The starting design, an 83-residue minibinder, lay against an Asp23/Gls24 family envelope stress response protein from Actinomycetes.

Target: MSSEIADTIAAAVTGLPGVASLHAGMFGEVGTYLPGRRVVGVRVTESSTDIHVCIFADAAVRDTALRIRQAVSGLVTGPVNVTVEDVVGRGRDA

Starting binder: SELEEELRRFRMINLRFPSNPPDDPDGEDGKRGEFTFPIRPPNSERPRIFEFEIDLDEIKTGEDLMRKYLEARARVLEYARSQ

Predicted structure:
Amino acid sequence: MSSEIADTIAAAVTGLPGVASLHAGMFGEVGTYLPGRRVVGVRVTESSTDIHVCIFADAAVRDTALRIRQAVSGLVTGPVNVTVEDVVGRGRDA
Amino acid sequence: SELEEELRRFRMINLRFPSNPPDDPDGEDGKRGEFTFPIRPPNSERPRIFEFEIDLDEIKTGEDLMRKYLEARARVLEYARSQ
């Protein structure tokens, strides 16, 4: 049951344009542990929901962060913290 | 490209956006961001957190973010070494 919310959040975030991936944080500390698996880059606590991502180099930074916050705020209550951990290219042969 | 190679090297940008609930209708929300630099000074047992606030209106794409990150990082490192 609680595992569904972390999976739902991860799917919503990774489905947004500009988001390349979720990110586990500098030390691998950001995630939700579930039986037999882990949802990277999503942490839901009693006080906040924390989302850590990589975005594409051509992504509009502010717009992408705002879309993440809006999408997740529809799924949880309380503040939604968004952190961009890295910026990656879409590839050299675009 | 040179840009793509530099962006791969910045996996630890740590740009934090304002995360308060969306109860501010003025639109100041999301206008400021913050780089966080956990730097462990020499002979210190714990890292210090250096924060550098940026104006998100100065950044459009990830390329702009990388440029601002490099500038901020250089200034924070210079400050940390001067202490």

The binder's first strand and the following loop paired with the backbone of target Val82, Val84 and Glu85, and binder Phe17 rested among target Val61, Ala65, Val82 and Val84. Binder residues 60 to 63, leading into the second helix, made backbone hydrogen bonds to target Ala57, Ala59 and Val61. All structures and effects on binding here are a prediction model's plausible estimates, not measurements.

Each mutant was made from the parent sequence, the best design so far, and replaced it only by ranking higher. Residues belong to the binder unless marked as the target's.

## Mutant 1: Asn14→Met

Asn14, in the first strand, shared a backbone hydrogen bond with target Val84. Methionine left predicted affinity about level. It only grazed target residues 83 to 85, and losing the bond apparently cost little.

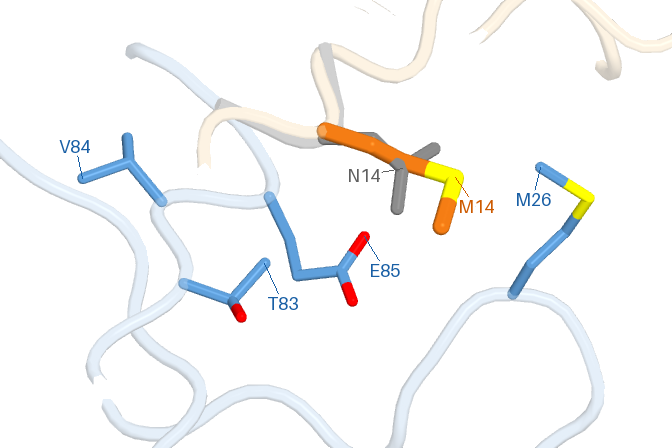
Asn14→Met near target Met26, Thr83, Val84 and Glu85, with the old side chain gray, the new one orange and the target's residues blue. Here and below, any dashes link polar atoms that lie close in one sampled model; a bond that most other predictions lack is treated as absent in the text.

## Mutant 2: Met12→Leu + Phe17→Met + Leu65→Trp

Met12 touched target Met26, Phe17 occupied the valine-rich patch, and helical Leu65 leaned on target Val61. The mutant ranked far lower and could not be placed reliably on the target. Losing the phenyl ring or adding tryptophan's bulk may have spoiled the hydrophobic fit.

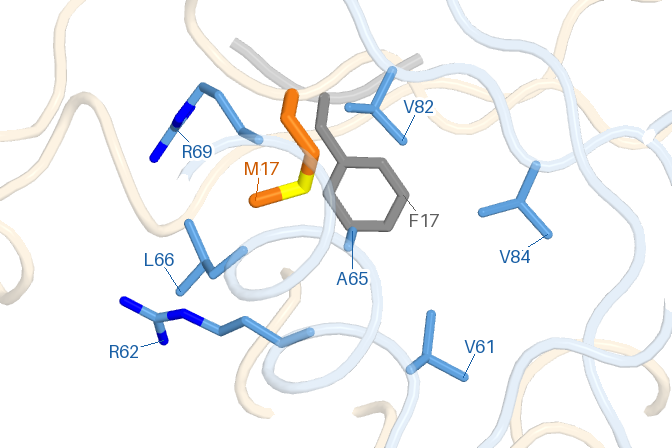
Phe17→Met among target Val61, Ala65, Val82 and Val84.

## Mutant 3: Leu7→Ile + Ile13→Tyr

Leu7, in the first helix, had no lasting target contact; Ile13 bonded to the backbone of target Glu85 and touched target Asp86 and Val87. The ranking hardly moved. Tyrosine kept these contacts and also lay against target Glu85, while Arg11 gained a salt bridge to target Asp86, without evident net benefit.

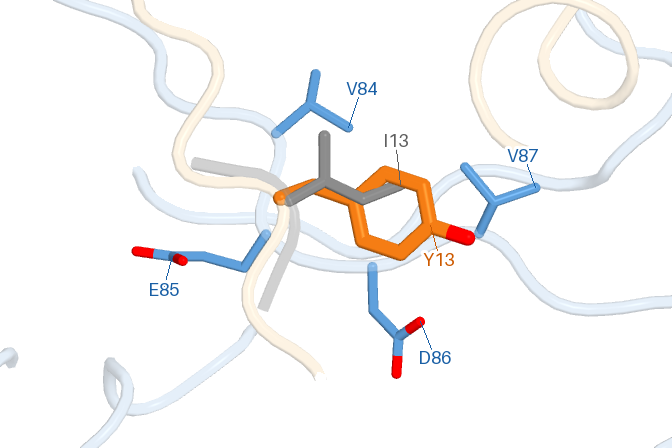
Ile13→Tyr beside target Val84, Glu85, Asp86 and Val87.

## Mutant 4: Arg16→Leu + Pro18→Glu

Arg16 skimmed target residues 81 to 83, and Pro18's backbone bonded to target Arg69. This mutant scored on a par with the parent sequence. Both new residues merely brushed the target, which may explain why the charge changes were tolerated.

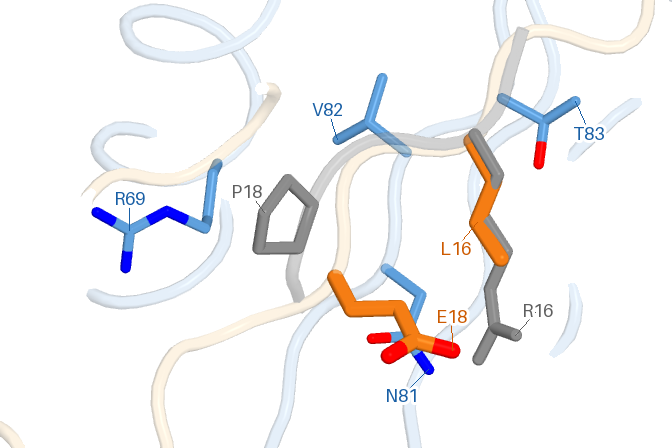
Arg16→Leu + Pro18→Glu near target Arg69, Asn81, Val82 and Thr83.

## Mutant 5: Arg11→Asp + Lys60→Arg + Leu65→Phe

Arg11 grazed target Asp86, while Lys60's backbone and Leu65's side chain met target Val61. By the model, binding became far less likely, and no dependable arrangement emerged. Crowding at position 65 or repulsion between the two aspartates could have been responsible.

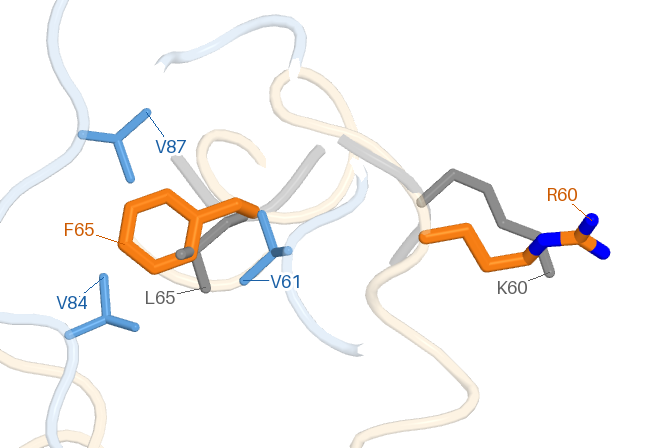
Lys60→Arg + Leu65→Phe near target Val61, Val84 and Val87.

## Mutant 6: Leu65→Arg

Leu65, against target Val61, was now swapped alone. Predicted affinity fell sharply, again with no well-defined complex. Arginine, tryptophan and phenylalanine are all larger than leucine, suggesting a tight nonpolar site where charge would be a further burden.

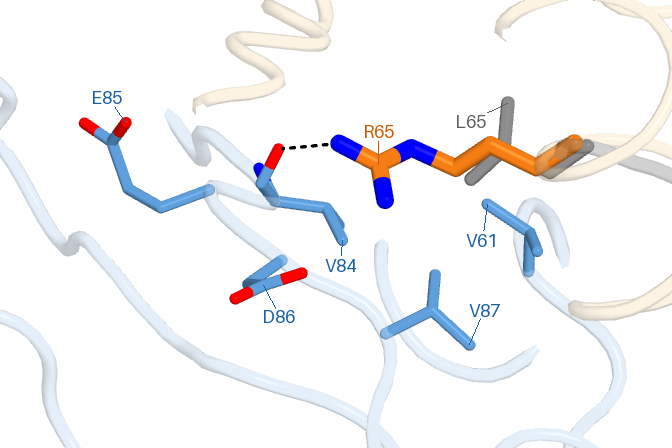
Leu65→Arg near target Val61 and target residues 84 to 87.

## Mutant 7: Glu63→Tyr

Glu63, near the start of the second helix, made a backbone hydrogen bond to target Ala57. The mutant ranked higher and became the parent sequence. Tyrosine retained the bond and settled against target Ala57 and Asp58. Its ring probably helped by covering this loop, and removing a negative charge near the aspartate may have helped too.

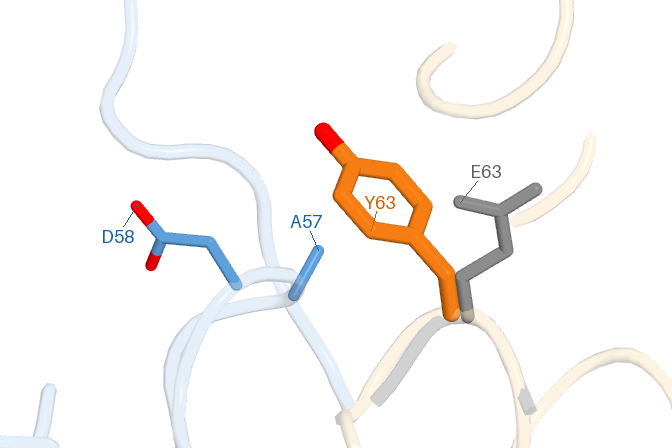
Glu63→Tyr beside target Ala57 and Asp58.

## Mutant 8: Ile13→Phe + Tyr63→Glu + Arg75→Glu

Ile13 lay along target residues 85 to 87, Tyr63 covered target Ala57 and Asp58, and helical Arg75 had no regular target partner. Predicted affinity fell. Phe13 preserved its strand contacts, but Glu63 kept only the backbone bond. Undoing the previous gain was the simplest explanation, although the other swaps may have contributed.

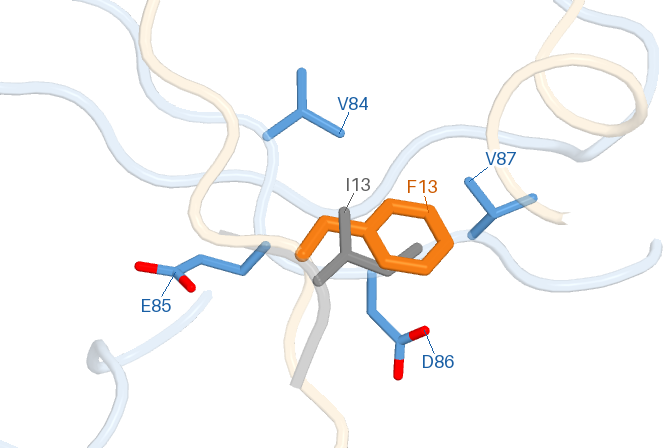
Ile13→Phe beside target Val84, Glu85, Asp86 and Val87.

## Mutant 9: Phe10→Arg + Asn14→Ser + Pro38→Ala

Phe10 brushed target Asp86. Asn14 now bonded to target Val84 and Glu85 and, like Pro38 in the second strand, touched target Met26. The mutant scored above the parent sequence, and all three swaps were kept.

Ser14 hydrogen-bonded to target Glu85, while Arg10 and Ala38 made little or no contact. Met12 reached target Phe27 and Thr61 reached target Ala59, but Ile13 and Leu65 each lost contacts. This mixed rearrangement did not clearly explain the gain.

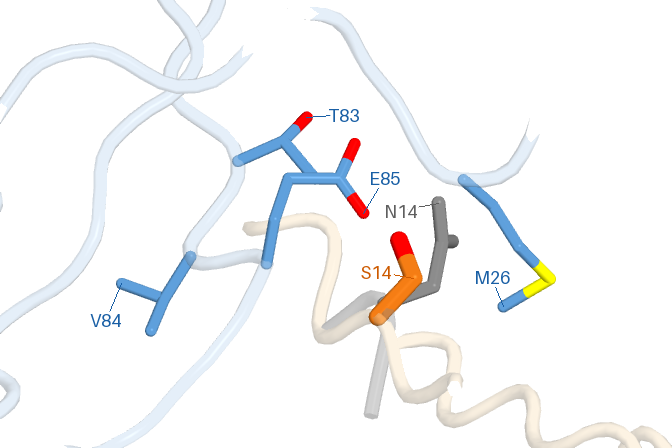
Asn14→Ser near target Met26, Thr83, Val84 and Glu85.

## Mutant 10: Arg11→Asp + Ile13→Lys

Loop residue Arg11 by now formed a salt bridge with target Asp86 and bonded to the backbone of target Val87; Ile13 also touched target Asp86. The model judged this mutant less likely to bind. Asp11 lost both links, and Lys13 only skimmed target Met26 and Glu85. A nearby lysine apparently could not replace the arginine at this acidic edge.

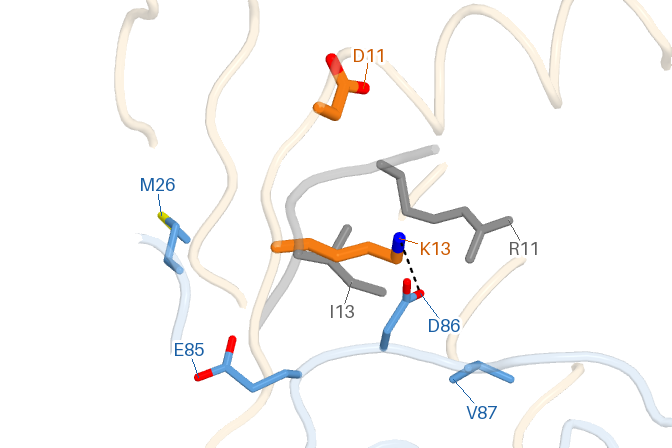
Arg11→Asp + Ile13→Lys near target Met26, Glu85, Asp86 and Val87.

## Mutant 11: Arg8→Leu + Leu56→Glu

Arg8, in the first helix, had no persistent target contact, and loop residue Leu56 rested on target Arg62. Predicted affinity fell steeply. Glu56 formed a salt bridge with that arginine, but Ile13, Phe17 and Thr36 lost packing against target Asp86, Val84 and Met26, respectively. Either swap may have shifted the binder, costing more than the ion pair returned.

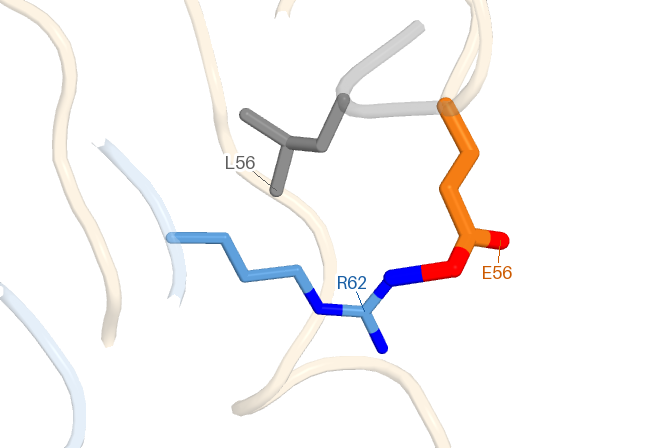
Leu56→Glu beside target Arg62.

## Mutant 12: Ile59→Met

Ile59 reached from a loop to target Val61. The swap left the ranking essentially unchanged. Methionine made the same contact, suggesting that either nonpolar chain could serve.

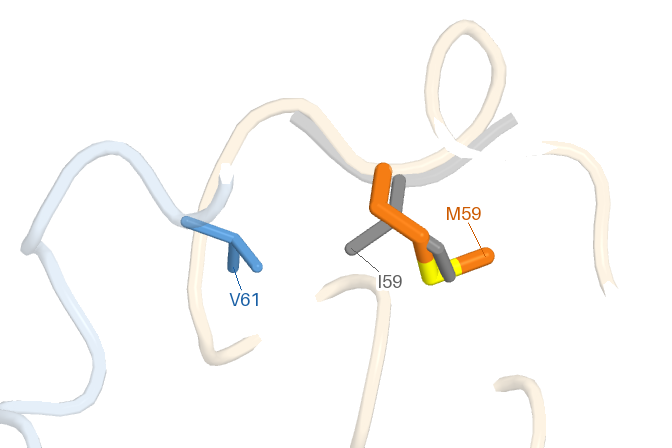
Ile59→Met beside target Val61.

## Mutant 13: Leu15→Ala

Leu15 paired its backbone with that of target Val84. The mutant scored below the parent sequence. That bond survived, but Met12 parted from target Phe27 and Ile13 from target Asp86. Leucine's side chain probably helped hold the first strand in position.

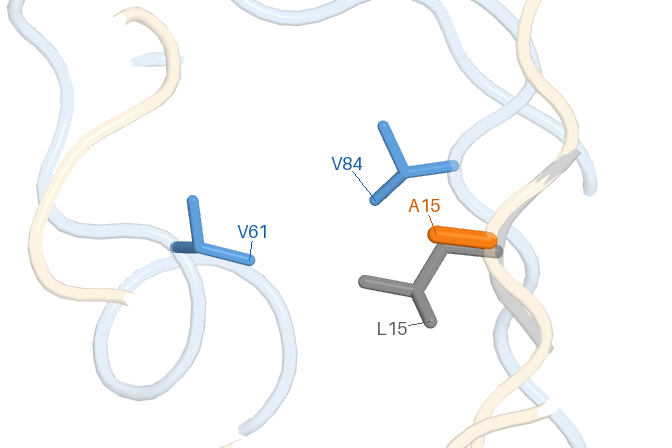
Leu15→Ala near target Val61 and Val84.

## Mutant 14: Arg11→Glu + Asn20→His + Tyr63→Trp

Arg11 held target Asp86 and Val87, Asn20 touched target Arg69, and Tyr63 covered target Ala57 and Asp58. The combination ranked lower. His20 added a hydrogen bond to target Arg69, but Glu11 disengaged and Trp63 lost target Asp58. An acid at position 11 was again a plausible cause, though it was never tested alone.

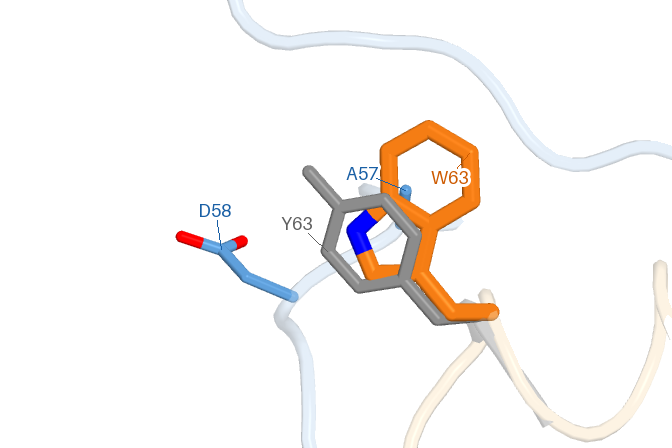
Tyr63→Trp beside target Ala57 and Asp58.

## Mutant 15: Ser19→Pro + Glu71→Ala

Ser19 hydrogen-bonded from a loop to target Asn81, while helical Glu71 had no stable target contact. Predicted affinity rose, and both swaps entered the parent sequence. Pro19 only grazed target Arg69 and Ala71 gained no partner, so contacts did not explain the result. Proline may have stiffened the loop, or alanine steadied the helix.

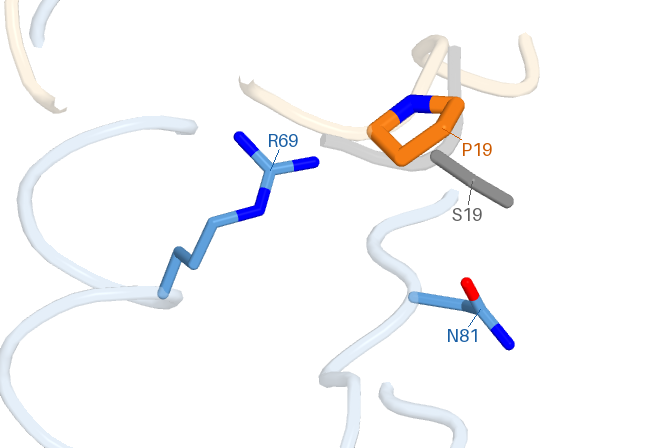
Ser19→Pro near target Arg69 and Asn81.

## Mutant 16: Tyr63→Glu + Met66→Leu + Ala80→Val

Along the second helix, Tyr63 lay on target Ala57 and Asp58, Met66 brushed target Val87, and Ala80 had no consistent contact. The mutant ranked below the parent sequence. Glu63 again kept just its backbone bond, and neither Leu66 nor Val80 engaged the target, pointing to the missing ring as the likely cause.

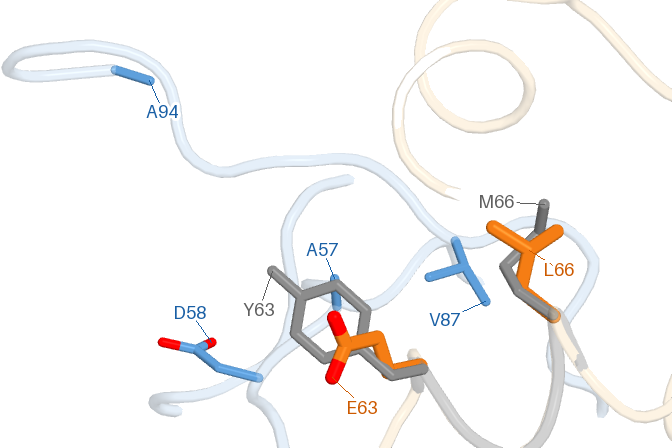
Tyr63→Glu + Met66→Leu near target Ala57, Asp58, Val87 and Ala94.

## What the predictions favored

The best design was mutant 15, which carried Phe10→Arg + Asn14→Ser + Ser19→Pro + Pro38→Ala + Glu63→Tyr + Glu71→Ala. It ranked far above the start, with a confidently predicted interface.

Final binder: SELEEELRRRRMISLRFPPNPPDDPDGEDGKRGEFTFAIRPPNSERPRIFEFEIDLDEIKTGYDLMRKYLAARARVLEYARSQ

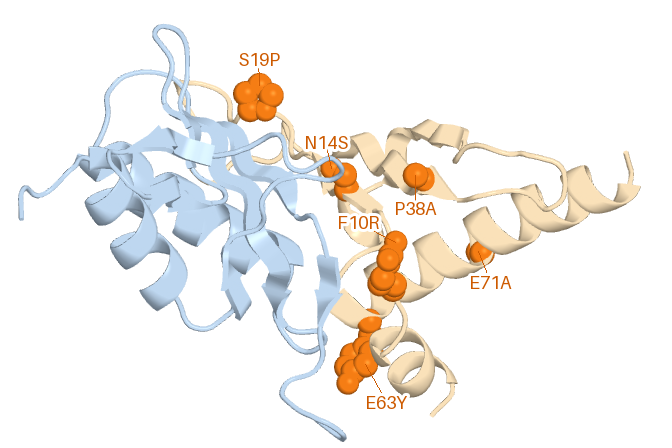
The final complex, with the target pale blue, the binder pale orange and side chains that differ from the start as orange spheres.

The predictions favored two backbone anchors: Leu15 and Phe17 paired with target Val84 and Val82, and residues 60 to 63 bonded to target Ala57, Ala59 and Val61. Around them, the preferred side chains were nonpolar: Phe17 in the valine-rich patch, leucine at 15, 56 and 65, isoleucine or methionine at 59, and Met12 against target Met26 and Phe27. Tyrosine at 63, over target Ala57 and Asp58, was the only gain traced to a single swap. Polar partners completed the modelled interface, with Arg11 meeting target Asp86, Ser14 meeting target Glu85, Asn20 meeting target Arg69, and Asp57 meeting target Arg62.

The predictions argued most directly against arginine at 65, alanine at 15 and glutamate in place of tyrosine at 63. Aromatic residues at 65, methionine at 17 and acids at 11 or 56 also looked worth avoiding, though that evidence came only from combined swaps.